Minibinder variants against endoribonuclease YbeY

Target sequence: MNKYSVKLDLFKNKDSRIPSKKHFKNLVQIISNIQKKSIFVSIKCVKKIEMIRLNKLYRNINKETNILAFPFKGPIVNQELKNFVGDLAICYETVIQEAIQGNKSILYHFSHIIIHGILHLIGFDHLNNSSAKKMESLERKILLILD

Starting binder sequence: MEEIVKKFSEIVKKAENGEGDVKDLIKELKALIEEAKKLLAKMPGMPEGITVEEFKDKLYNGFDNLKLPYSHIFANYLYGVILNMEALLKILEQ

In silico complex, binder last:
Amino acid sequence: MNKYSVKLDLFKNKDSRIPSKKHFKNLVQIISNIQKKSIFVSIKCVKKIEMIRLNKLYRNINKETNILAFPFKGPIVNQELKNFVGDLAICYETVIQEAIQGNKSILYHFSHIIIHGILHLIGFDHLNNSSAKKMESLERKILLILD
Amino acid sequence: MEEIVKKFSEIVKKAENGEGDVKDLIKELKALIEEAKKLLAKMPGMPEGITVEEFKDKLYNGFDNLKLPYSHIFANYLYGVILNMEALLKILEQ
Repeated sequence: MNKYSVKLDLFKNKDSRIPSKKHFKNLVQIISNIQKKSIFVSIKCVKKIEMIRLNKLYRNINKETNILAFPFKGPIVNQELKNFVGDLAICYETVIQEAIQGNKSILYHFSHIIIHGILHLIGFDHLNNSSAKKMESLERKILLILD
Repeated sequence: MEEIVKKFSEIVKKAENGEGDVKDLIKELKALIEEAKKLLAKMPGMPEGITVEEFKDKLYNGFDNLKLPYSHIFANYLYGVILNMEALLKILEQ
């Protein structure tokens, strides 16, 4: 039962190992229901070269990472941007490599990384033990619902 | 870009609280919109004089074909800020 609306702008490559838009939207919906908050998020799947550029610009680090989160901090007045929380850049090549090396399902690992990213966009962090435990507990809860 | 968002937030707070002269808020907002549009147009790889509407099309359909040093994510962020400022301007001018 989806009391809260979700909107997903997804820009992904044609690689069949990348989860479907329906799967990503379901993850956003689960989070939206638990948080009792409608969510509009933009997700772009990027290659390693683009992620290196993003990570250099955003964190001054000359290497790829699996995901970057860009929270939208401006006031929202335009109705088309209602509930917009920001952007995720996900390096699908890195996520797939991590899943294989960790002997994990690619779908499961993608799901965990996206959940982590969305939680960052809506204000969760792991800067101390208390916030880290809260975020990790919520991630586990969302992953269990997904199963 | 952070300064633009900060100034916009201040205008929003004043408008919400009924503070200040609406005509002065409109002037401030129009100047801020122009500043943001100039920043968007100056992003590396952007054609000179690109409109917000042309940028929207390139954001969704064309950025893979442009040699932009920025990811479209930063440009998308600024575009979202401009859309919100223009929406507030329409409200204030009613």

All structures and binding outcomes here were computed, and none was checked by experiment.

1. The p.Asn84Phe mutant was predicted to bind less strongly than the starting design, the first reference. Binder Asn84, in helix 4, had hydrogen-bonded to the backbone of target loop residues Pro75, Val77 and Asn78 and packed against Ile76 and Val77. The mutant could not be placed reliably, plausibly because phenylalanine cannot make those bonds.

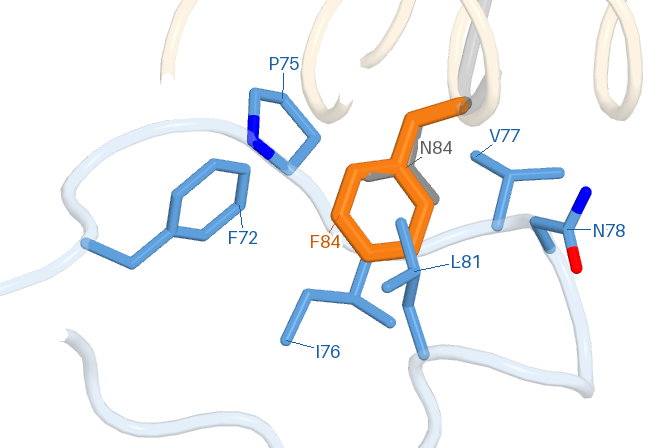
p.Asn84Phe laid onto the earlier pose near target Pro75 to Asn78, with the old side chain gray, the new one orange and target residues blue. Only one of the repeated predictions is pictured each time, with dashes for its possible hydrogen bonds; some don't hold up in repeat predictions, and the text doesn't count them.

2. Our model suggested that p.Val12Gly hindered recognition of the target. Binder Val12, in helix 1, had rested against target Pro75, and no dependable pose emerged without it. Glycine removes that nonpolar contact and may also have loosened the helix.

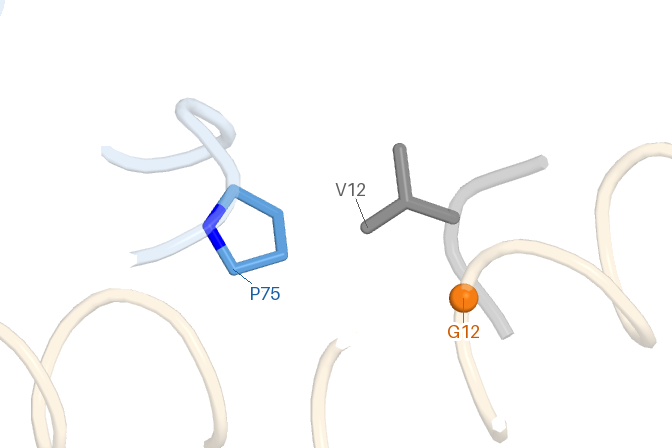
p.Val12Gly beside target Pro75.

3. Given p.Tyr60Met/p.Ile91Asp, predicted binding dropped. Binder Tyr60, in helix 3, had packed against target Phe11, while Ile91, in helix 4, had grazed target Val77. The mutant's placement was uncertain. Losing an aromatic contact or putting a charge near valine could each have been responsible.

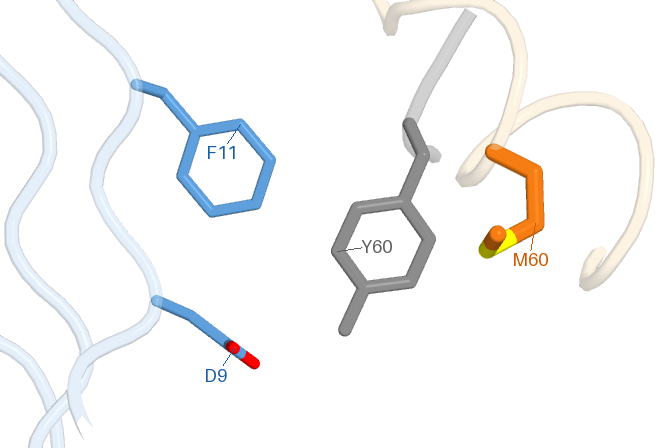
p.Tyr60Met laid onto the earlier pose near target Asp9 and Phe11.

4. The p.His72Phe/p.Asn84Gln mutant seemed, by prediction, to bind less strongly than the reference, and had no trustworthy pose. Binder His72, in helix 4, had packed against and hydrogen-bonded to target Lys44; phenylalanine cannot form that bond. Glutamine kept the amide at binder position 84, but perhaps reached too far for the target backbone. The two effects could not be separated.

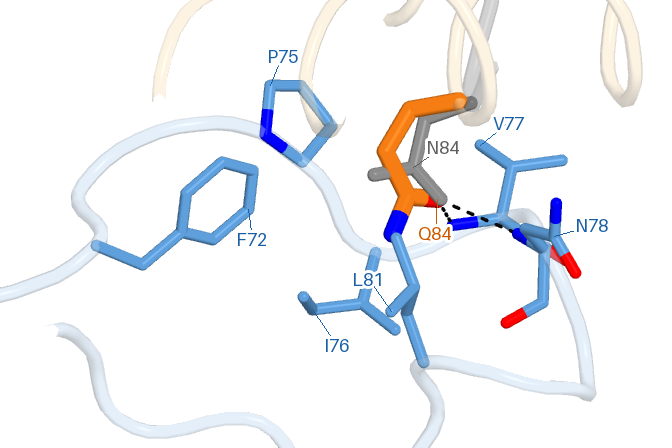
p.Asn84Gln near target Pro75 to Asn78.

5. Our model suggested that p.Asn84Thr impaired recognition, and it found no convincing arrangement of the complex. Threonine is polar, but its short, branched side chain probably could not reproduce the amide's bonds to the target loop.

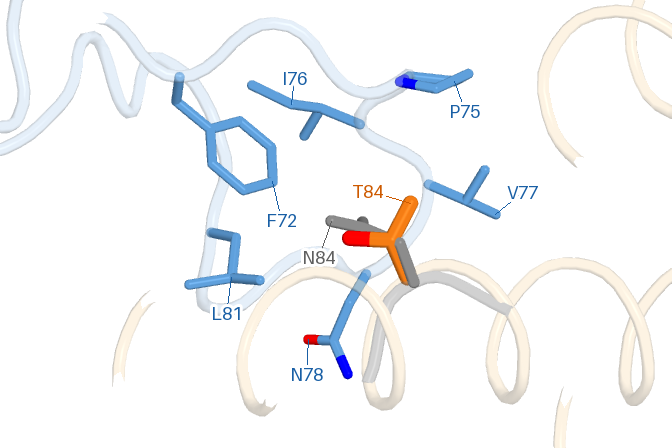
p.Asn84Thr laid onto the earlier pose near target Pro75 to Asn78.

6. With p.Leu66Glu, predicted binding rose, and this mutant became the reference. Binder Leu66, in a loop, had made no consistent target contact, whereas glutamate packed against target Asn13. Binder Asn65 gained a hydrogen bond to Asn13, and binder Ile73 and Phe74 gained packing against target Lys44 and Leu54, respectively. A polar residue may have better suited this lysine-flanked stretch of target loop.

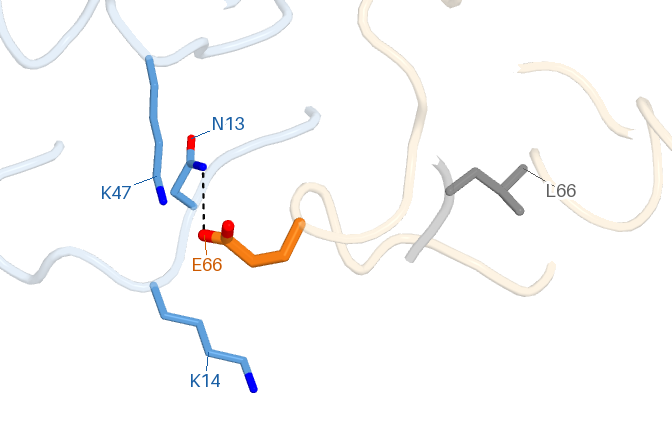
p.Leu66Glu near target Asn13, Lys14 and Lys47, with the old binder laid onto the new pose.

7. The p.Asn84Val mutant was expected to bind far less strongly than the new reference, and its pose was unresolved. Valine offers no side-chain hydrogen bonds, so nonpolar packing apparently could not replace the asparagine's hold on the target backbone.

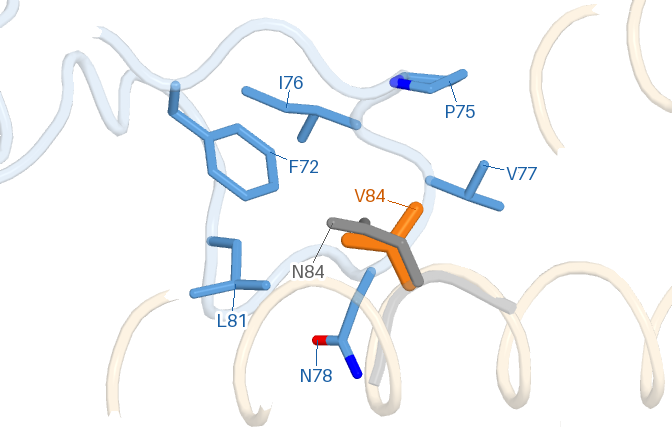
p.Asn84Val laid onto the earlier pose near target Pro75 to Asn78.

8. Our model suggested that p.Ile91Glu severely hindered recognition, leaving no credible pose. Binder Ile91 had only brushed target Val77, too little to explain so large an effect. A charge may have been unwelcome beside the valine, or disturbed the binder's own packing.

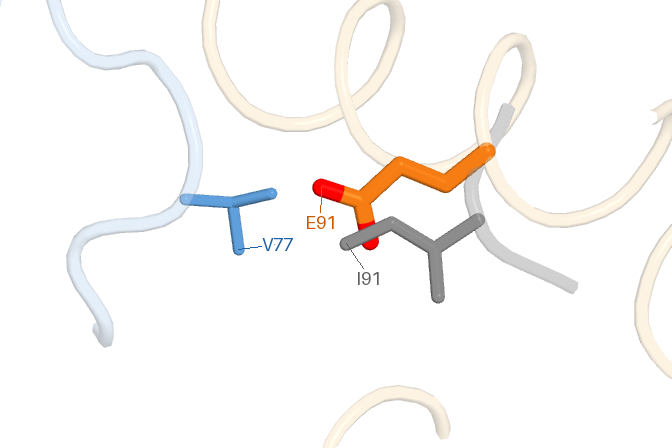
p.Ile91Glu near target Val77.

9. Given p.Gly80Arg, predicted binding rose sharply, and the change was carried into the reference. Binder Gly80, in helix 4, had scarcely reached target Phe72 and Leu81. Arginine packed against both and against Phe84, and formed salt bridges with target strand residues Asp9 and Asp87. Filling this space and pairing with both acids apparently outweighed the loss of binder Asn76's hydrogen bond to Asp87 and of packing by binder Leu59 and His72 on target Phe11 and Lys44, respectively.

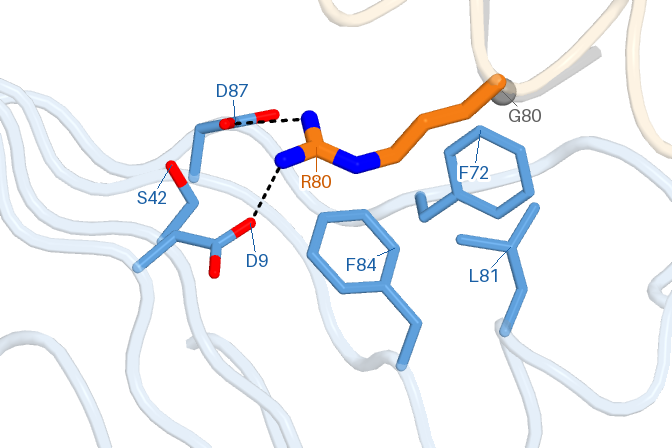
p.Gly80Arg among target Asp9, Phe72, Leu81, Phe84 and Asp87.

10. The p.Pro69Asp mutant appeared in the model to bind less strongly than the reference. Binder Pro69, in the loop before helix 4, had no steady target partner; aspartate lightly touched target Lys44 and Glu50. Although binder Leu59 and Tyr70 gained packing, an acid near Glu50, or the loss of proline's rigidity, may have cost more.

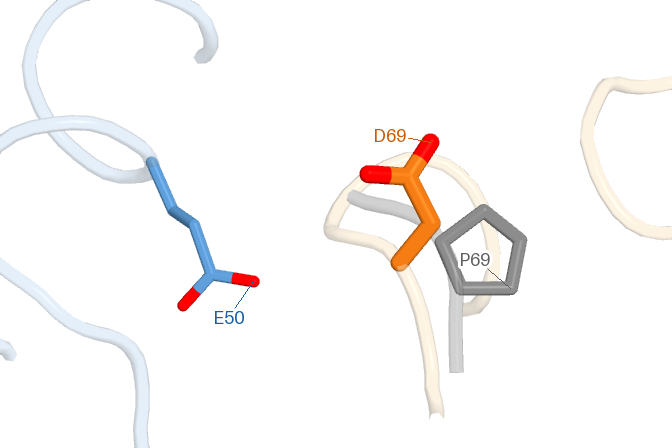
p.Pro69Asp near target Glu50.

11. Our model suggested that p.Lys67Glu/p.Pro69Asp weakened recognition. Neither binder loop position had made lasting target contact. Glu67 only skimmed target Arg53, while Asp69 lay close to the like-charged target Glu50. Binder Asn65 and Glu66 lost contacts with target Phe11 and Asn13, respectively, though binder Tyr60 gained some with target Asp9. The added glutamate did not rescue the aspartate change.

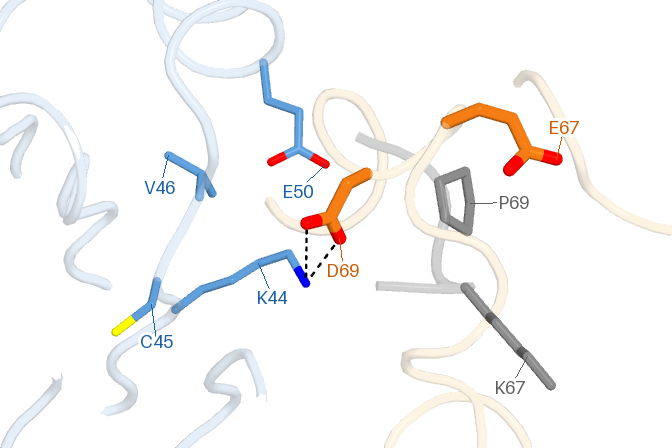
p.Lys67Glu/p.Pro69Asp near target Lys44, Cys45, Val46 and Glu50.

12. With p.Asn76Leu, predicted binding stayed about level, and the reference was retained. Binder Asn76, in helix 4, had by now only marginal contact with target Phe11. Leucine packed against that ring, and binder Tyr60 gained contacts with target Asp9 and Phe11. These additions brought no clear benefit, for reasons the contacts did not reveal.

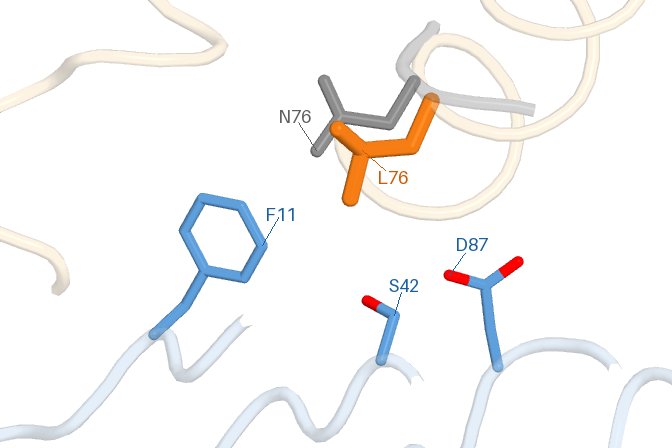
p.Asn76Leu near target Phe11, Ser42 and Asp87.

13. The p.Val12Ala/p.Pro69Asp mutant was predicted to bind less strongly than the reference. Binder Ala12 still packed against target Pro75, as valine had, while Asp69 again sat near target Glu50. The aspartate had been unfavorable alone and could account for the decline, leaving alanine's effect unknown.

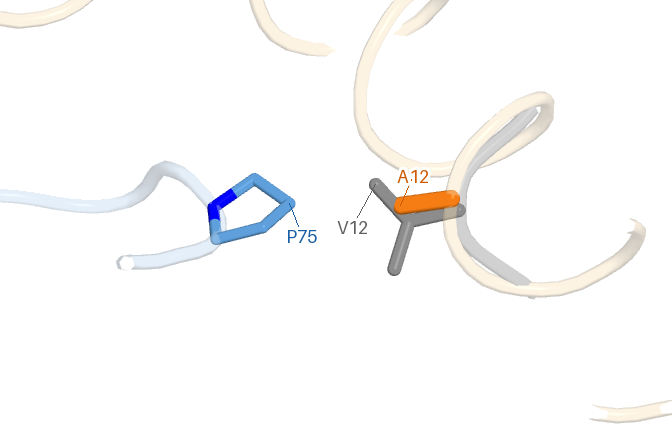
p.Val12Ala beside target Pro75.

14. Our model suggested that p.Ser9Ala/p.His72Phe hindered recognition. Binder position 9, in helix 1, kept its contact with target Pro75. Binder Phe72 packed against target Phe11 and Lys44 but lacked the histidine's hydrogen bond to Lys44, and binder Ile73 lost contact with target Asp87. The missing bond was a possible cause, though neither change was tested alone.

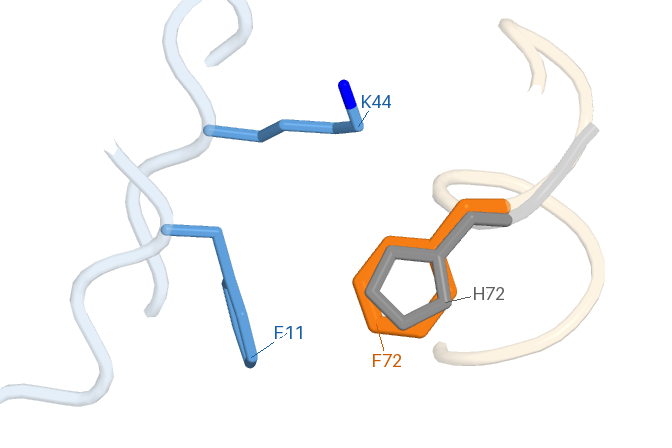
p.His72Phe near target Phe11 and Lys44.

15. Given p.Ser9Pro, computed binding was about unchanged, so the reference stood. Proline packed against target Pro75 as serine had, while binder Tyr77 lost its hydrogen bond to the backbone of target Lys73. The serine hydroxyl therefore seemed dispensable.

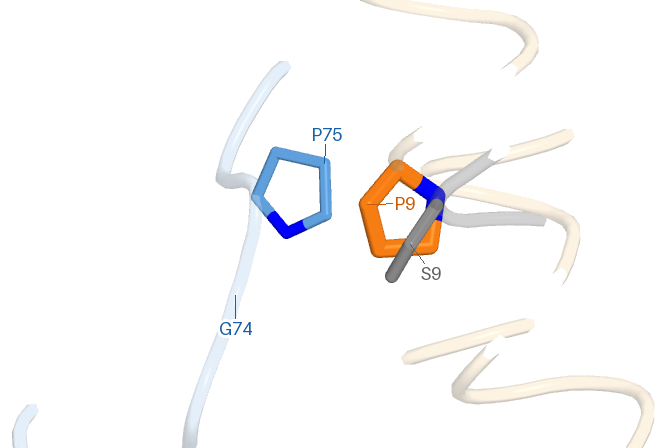
p.Ser9Pro near target Gly74 and Pro75.

16. The p.Phe8Lys mutant was expected to bind less strongly than the reference. Binder Phe8, in helix 1, had packed against target Pro75; lysine instead hydrogen-bonded to the backbone of target Lys73. Binder Ser9 also lost contact with Pro75, and binder Leu83 with target Leu81. The new bond seemed a poor exchange for an aromatic face against proline.

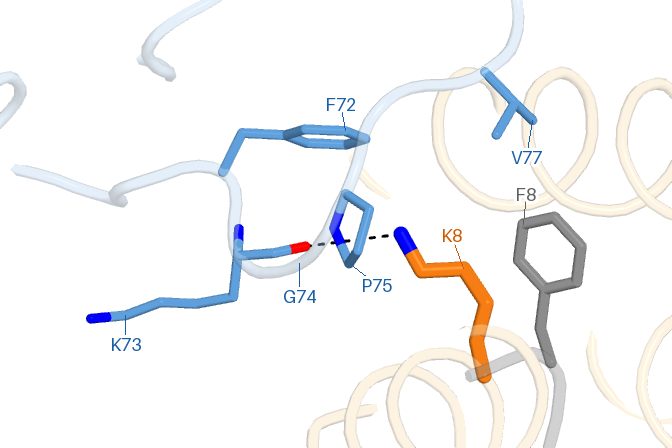
p.Phe8Lys near target Phe72, Lys73, Gly74, Pro75 and Val77.

17. Our model suggested that p.Ile50Ala/p.Val52Ile enhanced recognition, and both changes entered the reference. Neither binder position, 50 in a loop or 52 in helix 3, contacted the target steadily before or after. Binder Tyr60 gained a hydrogen bond to target Asp9 and packing against Asp9 and Phe11, while binder Asn65 lost contacts with target residues 11 to 13. Internal repacking may have helped, but similar Tyr60 contacts had brought no gain in mutant 12, so the cause remained unclear.

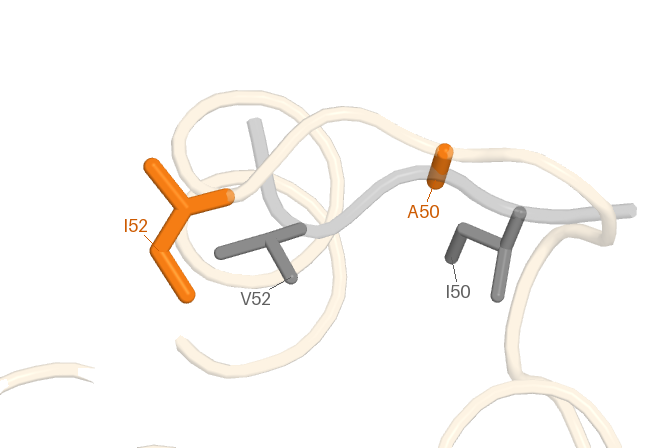
p.Ile50Ala/p.Val52Ile, with no target residue close enough to be drawn.

18. With p.Val12Met, predicted binding held roughly steady, and the change was not kept. Methionine preserved the binder's packing against target Pro75 and also reached Val77. The site apparently had room for a longer nonpolar side chain without rewarding it.

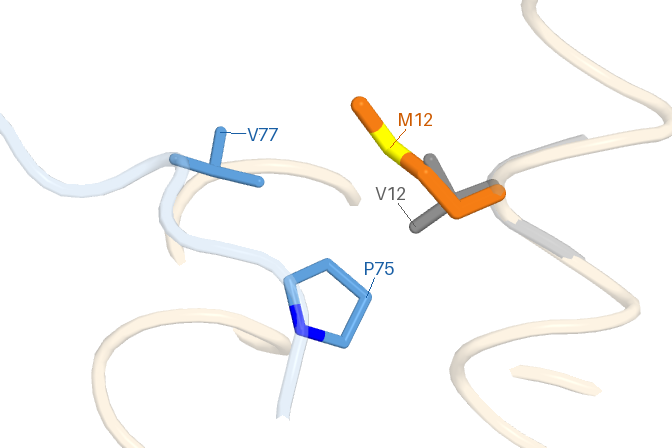
p.Val12Met near target Pro75 and Val77.

The best design overall was mutant 17, carrying p.Ile50Ala/p.Val52Ile/p.Leu66Glu/p.Gly80Arg. It had a confidently modelled interface and was predicted to bind far better than the starting design.

Final binder sequence: MEEIVKKFSEIVKKAENGEGDVKDLIKELKALIEEAKKLLAKMPGMPEGATIEEFKDKLYNGFDNEKLPYSHIFANYLYRVILNMEALLKILEQ

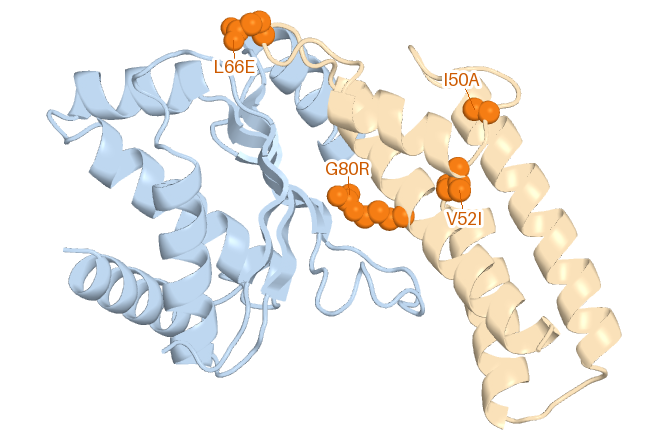
The final complex, with the target pale blue, the binder pale orange and side chains that differ from the start shown as orange spheres.

Against YbeY, the predictions favored an interface carried by binder helix 4. Arg80 paired with target Asp9 and Asp87 while packing among Phe72, Leu81 and Phe84, and Asn84 bonded to the backbone of target Pro75, Val77 and Asn78. Binder Tyr70, Ile73 and Phe74 supplied aromatic and aliphatic cover around target Leu54, with binder Tyr77 and Val81 on target Phe72. Outside that helix, the predictions favored an aromatic residue at binder position 8 and a nonpolar side chain at 12 against target Pro75, and glutamate over leucine at 66 beside target Asn13. Binder Tyr60 and His72 lay against target Phe11, but were only ever replaced alongside other changes.

The predictions disfavored every replacement tried for binder Asn84, glycine at 12, lysine at 8, aspartate at 69 near target Glu50, and an acid at 91. Extra nonpolar contact at binder positions 12 and 76 was tolerated but brought no predicted gain.